Researcher: Our target is an SCP2 sterol-binding domain-containing protein from Acidithiobacillus, possibly just one domain of it.

Its sequence is: MERFLSIPWMEAYAAHCSADEALAAALKGFNASIEYGWLDTDYPNVYLTLVNGLPHGVTETLPKKAQLRVHASRETWMRIHQRELSGKKAFLTQQLQFRGSMLTLLKYMDPFNATFRRMGDIPANF

The starting design, a 66-residue minibinder, is: SFDAKAFLRDPKNRILTNIVIFYELAREAADDDDDDLKEAFASYEKDLLKYFSIKEIDELIAALKA

Modelled complex:
């Protein structure tokens, strides 16, 4: 069992999401690096790069600024992972902090919410 | 008259523009019959009404989606 948002955890999560054909189709045309981070815990950020909605790498160091950044407290991430709180609700109630193109968020909110729900499919330590 | 496109292009308006986007996302989500999401929508609406009329908010959203 890997730590939530560690490199090995994110690699398993990204592979799991990419195997979902409906989700992959909904993310076609999406090209970005996404920074996943913490508001109150001293863990490193992890970066997932998507090309046409498909995973093209996971790192803890990115040579350029990530286009999208999402951060939450440890408690909020645990609630998302446990599916007690959806990603959409977390965004709209400001428990999940988003930085990046808000127009992208407007366009892709539903597939992003589905990816947050998929986090609970991959076991994690916090 | 109010020029929604000019407002949205001005980087000084980024914070208010983001609140408009959150308002629209919350409005769409309020159809999910979730009391917390309905409350979030009402909170965003209250914040925007400090700066805009309802008509101006509708014009901003239309310009964002154009």
């Amino acid at each position: 069992m890997e730590r939530f948002l560690s490199i090995p955890w994110m690699e398993a999560y990204a592979a799991h999401c990419s195997a979902d054909e409906a989700l992959a189709a909904a993310l076609k045309g999406f090209n970005a690096s996404i920074e996943y981070g913490w508001l109150d815990t001293d863990y490193p950020n992890v970066y997932l790069t998507l090309v046409n909605g498909l995973p093209h790498g996971v790192t803890e160091t990115l040579p350029k600024k990530a286009q999208l950044r999402v951060h939450a407290s440890r408690e909020t991430w645990m609630r998302i992972h446990q599916r007690e709180l959806s990603g959409k609700k977390a965004f709209l109630t400001q428990q999940l902090q988003f930085r990046g193109s808000m127009l992208t968020l407007l366009k892709y909110m539903d597939p992003f919410n589905a990816t947050f729900r998929r986090m609970g499919d991959i076991p994690a330590n916090f | 008259s109010f020029d929604a496109k000019a407002f949205l292009r001005d980087p000084k308006n980024r914070i208010l523009t983001n609140i408009v986007i959150f308002y629209e996302l919350a409005r769409e989500a309020a159809d999910d019959d979730d009391d917390d999401l309905k409350e979030a929508f009402a909170s965003y609406e209250k914040d925007l009404l400090k700066y805009f009329s309802i008509k101006e908010i509708d014009e901003l959203i239309a310009a964002l989606k154009a």

Where is the site?

Modeller: On a helical surface where the target's F91, L92, M102, L103, L105, L106 and M109 form a hydrophobic patch, with K88, K89 and T93 alongside. Every residue we discuss from 88 upward is the target's, and the rest are the binder's. All structures and binding effects here are computed predictions, not measurements.

Researcher: Take I15K+A42E, in binder helices 2 and 3. Neither original residue keeps contact with the target. Would this variant be preferred over the starting design?

Modeller: Yes, it is predicted to bind better and becomes the working design. The new side chains also stay clear of the target, though A26 now meets L92, A29 meets K88, and D34 lies against K89. The effect seems indirect, and neither substitution can be credited alone.

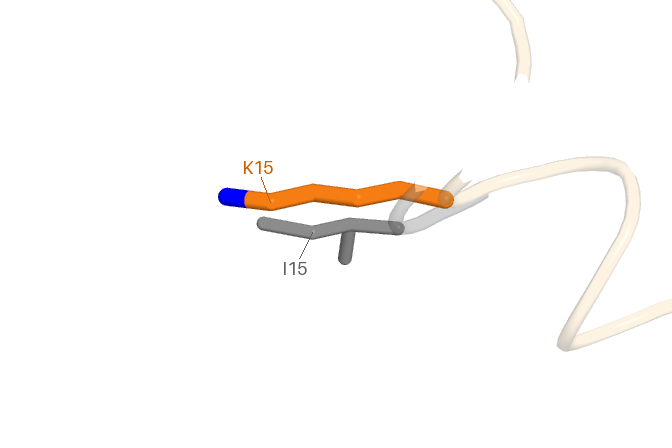
I15K, with no target residue close enough to draw; close-ups show old side chains in gray, new ones in orange and target residues in blue. Each close-up shows one of several predicted models, with close polar atoms joined by dashes; only those that persist from model to model count as bonds in the text.

Researcher: F22 in helix 2 rests against target F91 and M102. Is F22K a good or bad idea?

Modeller: Bad idea; predicted binding drops sharply. The variant has no reliable placement on the target, probably because a flexible, charged chain replaces a ring suited to hydrophobic neighbours.

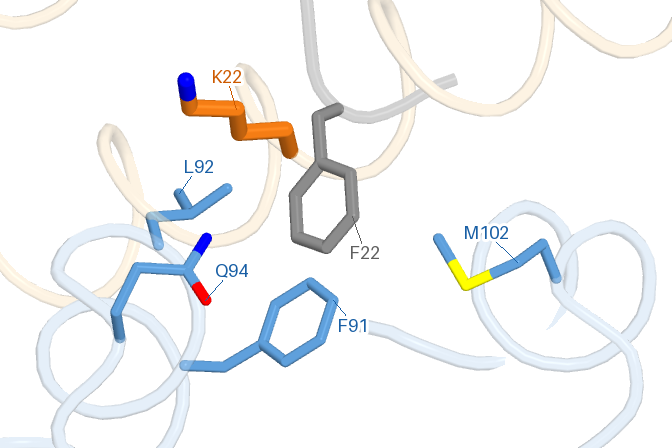
F22K laid onto the earlier pose, with target F91, L92, Q94 and M102.

Researcher: L64 in helix 4 grazes target L103 and L106. Does L64Y improve complementarity?

Modeller: No, modelled binding worsens. Tyrosine only brushes L106. I21 loses M102, and L25 loses L105 and M109 while gaining L92; L37 and A40 reach T93. The larger ring may shift the binder across the patch.

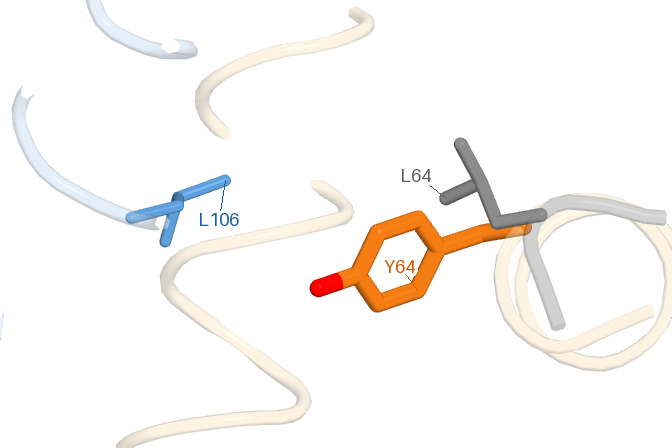
L64Y beside target L106, with the old binder laid onto the new pose.

Researcher: Y44 in helix 3 hydrogen-bonds to target Q94 and the backbone of L92. Does Y44K cost us anything?

Modeller: No, it gains predicted binding and joins the working design. Lysine makes no lasting target contact, but F22 now reaches L92. Removing the tyrosine may let F22 settle better, outweighing the lost hydrogen bonds.

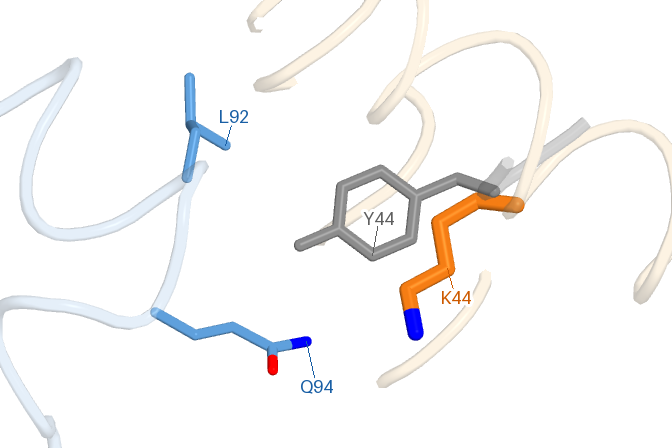
Y44K with target L92 and Q94.

Researcher: D36 in helix 3 forms a salt bridge with target K89. True or false: D36Y is predicted to bind less tightly than the working design.

Modeller: True. Tyrosine leans on T93, but the salt bridge goes and F22 loses M102. A negative charge probably suits this lysine-bearing edge better than a neutral ring.

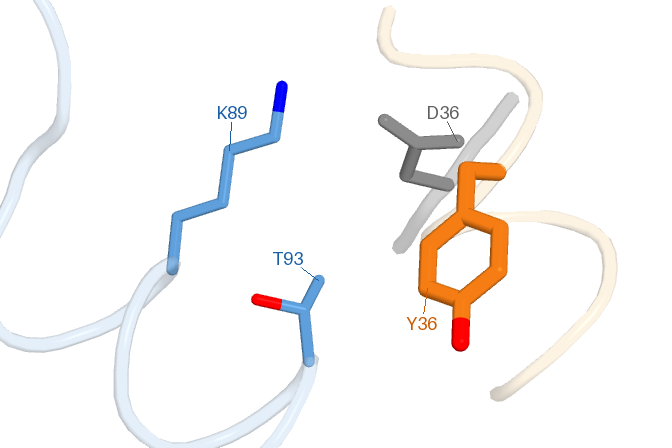
D36Y with target K89 and T93.

Researcher: I21 in helix 2 sits against target M102, L103 and L106, and L64 skims the last two. Would I21R+L64F be preferred?

Modeller: No, the working design is predicted to bind far better. The variant finds no convincing pose. Arginine among hydrophobic residues is a plausible cause, but the ring at 64 could contribute too.

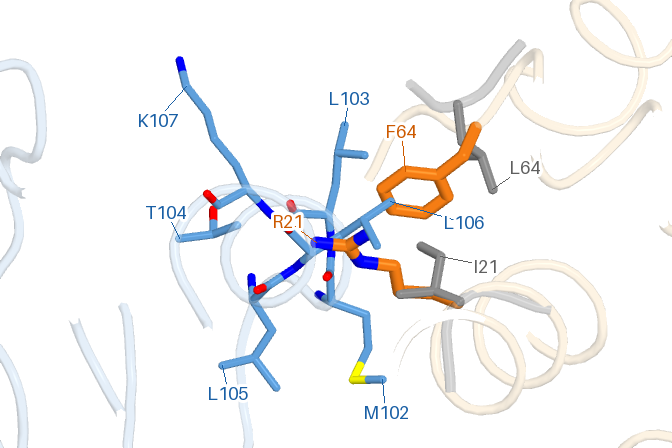
I21R+L64F laid onto the earlier pose, with target residues M102 through K107.

Researcher: L25 in helix 2 nestles against target L105, L106 and M109. L25Y: good idea or bad?

Modeller: Bad; computed affinity falls steeply. Tyrosine keeps L105 and M109 and adds K88, F91 and L92, but loses L106. Despite touching more residues, the ring probably fits less well than leucine.

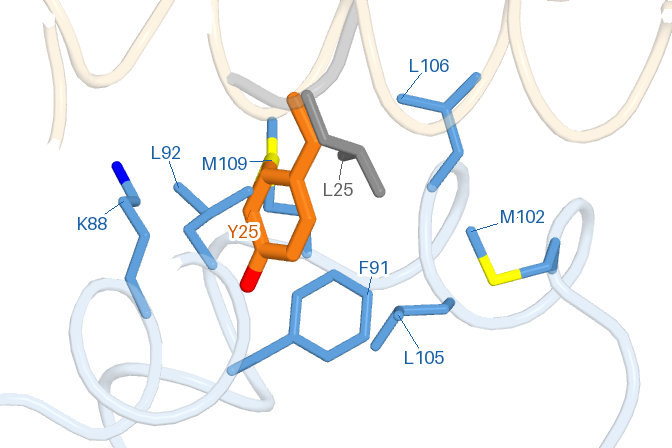
L25Y with target K88, F91, L92, M102, L105, L106 and M109.

Researcher: Now pair that substitution with one at L37, which lies in helix 3 against target K89 and L92. Does L25Y+L37G improve the fit?

Modeller: No, predicted binding worsens, though less drastically than with L25Y alone. Y25 contacts F91, L92, L105, L106 and M109, while glycine just grazes L92. E24 gains L106, E28 gains M109 and D32 pairs with K88, but N18 loses M102, A29 loses K88, and the D34–K89 salt bridge breaks. Trimming position 37 may give the tyrosine some room.

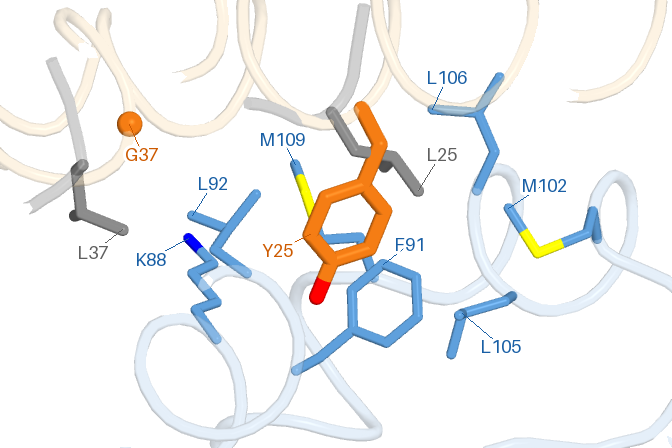
L25Y+L37G with target K88, F91, L92, M102, L105, L106 and M109.

Researcher: K44 stays off the target, and L64 lightly touches L103 and L106. Does K44E+L64G cost anything?

Modeller: Yes, some predicted binding is lost. Glutamate also stays clear, glycine skims L103, L106 and K107, and F22 loses M102. Glycine may loosen helix 4, but its effect cannot be separated from the charge reversal.

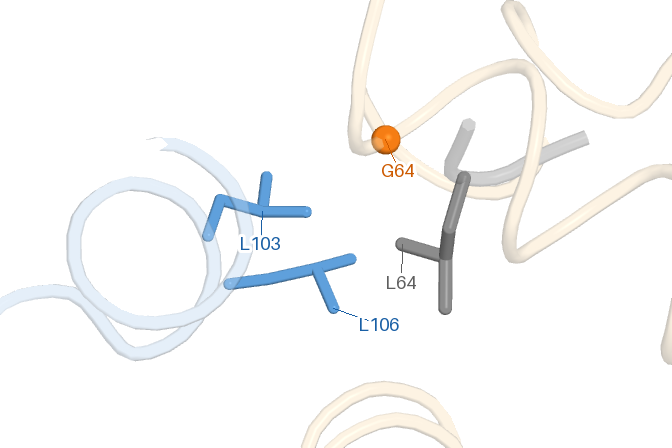
L64G with target L103 and L106.

Researcher: A30, in the loop after helix 2, has no persistent target contact. True or false: A30L lowers predicted affinity.

Modeller: False; it is predicted to bind more tightly, so A30L enters the working design. Leucine does not engage the target either, and the contacts leave the gain unexplained.

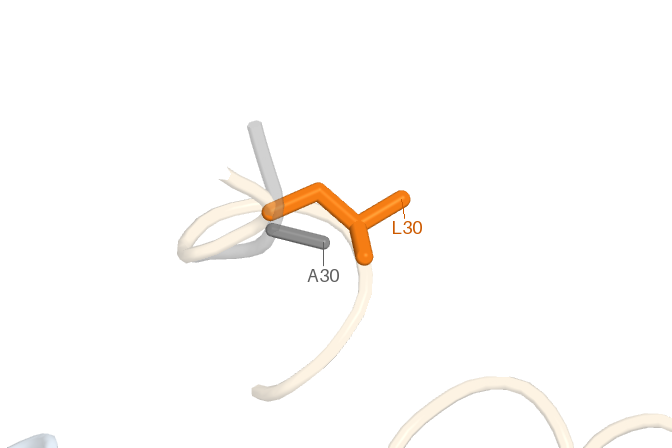
A30L, with no target residue near enough to draw.

Researcher: F22 now touches target F91, L92 and M102, and D34 in the loop forms a salt bridge with K89. Would F22I+D34W be preferred?

Modeller: No, the working design is expected to bind much better. Isoleucine keeps only M102, and tryptophan holds on to nothing. I21 also loses L103, and L37 loses K89. Both the shorter reach at 22 and the missing charge could matter.

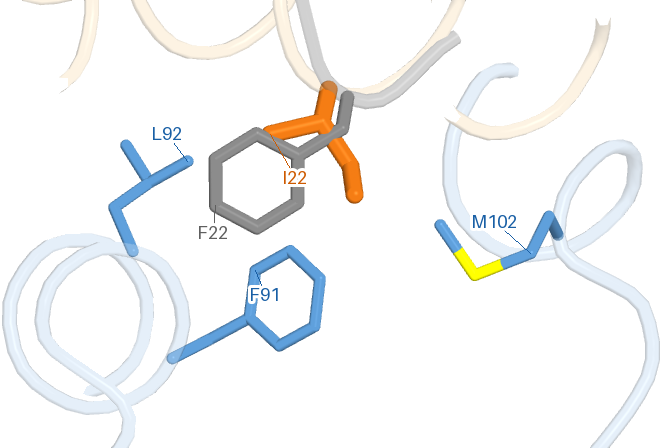
F22I with target F91, L92 and M102.

Researcher: A29, late in helix 2, touches target K88, while L64 still brushes L103 and L106. Is A29I+L64Y a good idea?

Modeller: No, predicted binding drops heavily, leaving no dependable pose. L64Y alone is unfavorable on an earlier design, and a branched side chain at 29 may add crowding near K88.

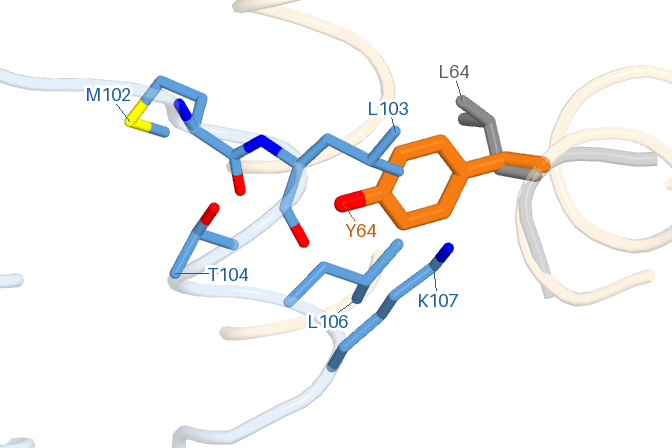
L64Y laid onto the earlier pose, with target M102, L103, T104, L106 and K107.

Researcher: Back to L25, against target L105, L106 and M109. Does L25F improve complementarity?

Modeller: No, modelled binding worsens. Phenylalanine keeps those partners and adds F91, but binder K65 loses L106. With no hydroxyl involved, this suggests that ring bulk is itself a problem here.

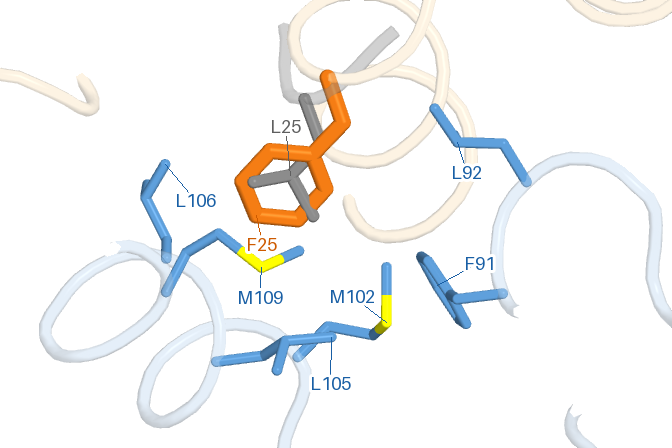
L25F with target F91, L92, M102, L105, L106 and M109.

Researcher: N18 in helix 2 touches target M102, and F22 spans F91, L92 and M102. Does N18D+F22Y cost anything?

Modeller: No cost; predicted binding holds about level, and the working design stays as it is. Aspartate keeps M102. Tyrosine keeps all the phenylalanine's partners and hydrogen-bonds to the L92 backbone. Preserving both shapes probably preserves the fit, though opposing effects could cancel.

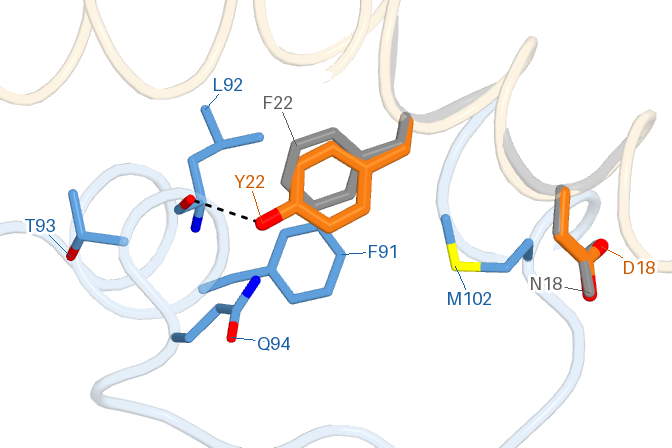
N18D+F22Y with target F91, L92, T93, Q94 and M102.

Researcher: I21 covers target M102, L103 and L106, beside F22 on F91, L92 and M102. True or false: I21Y+F22V is predicted to bind less tightly.

Modeller: True, by a wide margin. Tyrosine keeps M102 and L103 but loses L106, as does K65, and valine reaches only F91. Moving the bulk from 22 to 21 seems to mismatch the surface, though either substitution could dominate.

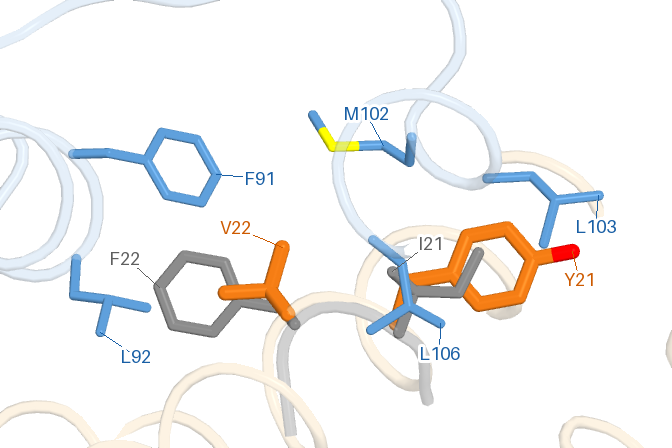
I21Y+F22V with target F91, L92, M102, L103 and L106.

Researcher: L37 lies against target K89 and L92. Would L37K be preferred?

Modeller: No, the working design is predicted to bind far better. Lysine keeps K89 but loses L92, and K65 loses L106. Since glycine here softens the L25Y penalty, a positive charge beside K89 is a likelier cause than simply losing leucine.

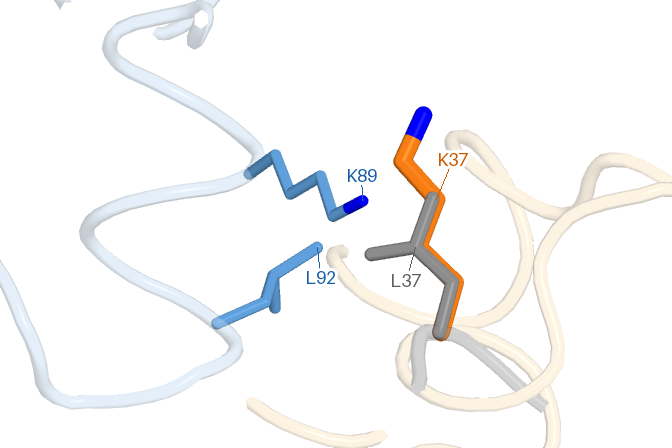
L37K with target K89 and L92.

Researcher: Which design is best overall?

Modeller: The one carrying I15K+A30L+A42E+Y44K. It has a confidently modelled interface and is predicted to bind far better than the start, although none of its new side chains steadily touches the target.

Its sequence is: SFDAKAFLRDPKNRKLTNIVIFYELAREALDDDDDDLKEAFESKEKDLLKYFSIKEIDELIAALKA

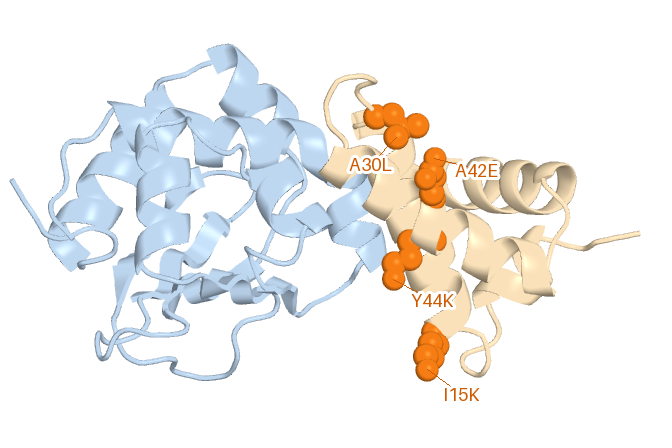
The final complex, with the target in pale blue, the binder in pale orange and the changed side chains as orange spheres.

Researcher: So what does this target want from a binder?

Modeller: The predictions favor a hydrophobic face on helix 2: isoleucine at 21 against target M102, L103 and L106, an aromatic ring at 22 across F91, L92 and M102, and leucine at 25 against L105, L106 and M109. The evidence for 21 comes only from paired substitutions. Around that core, N18 meets M102, E24 and K65 meet L106, and a small A29 meets K88. Near K89, the predictions favor acidic residues at 34 and 36 and leucine at 37, while lysine does better than tyrosine at 44. They argue against positive charge at 22, at 37 and probably at 21, and against rings at 25, 36 and 64.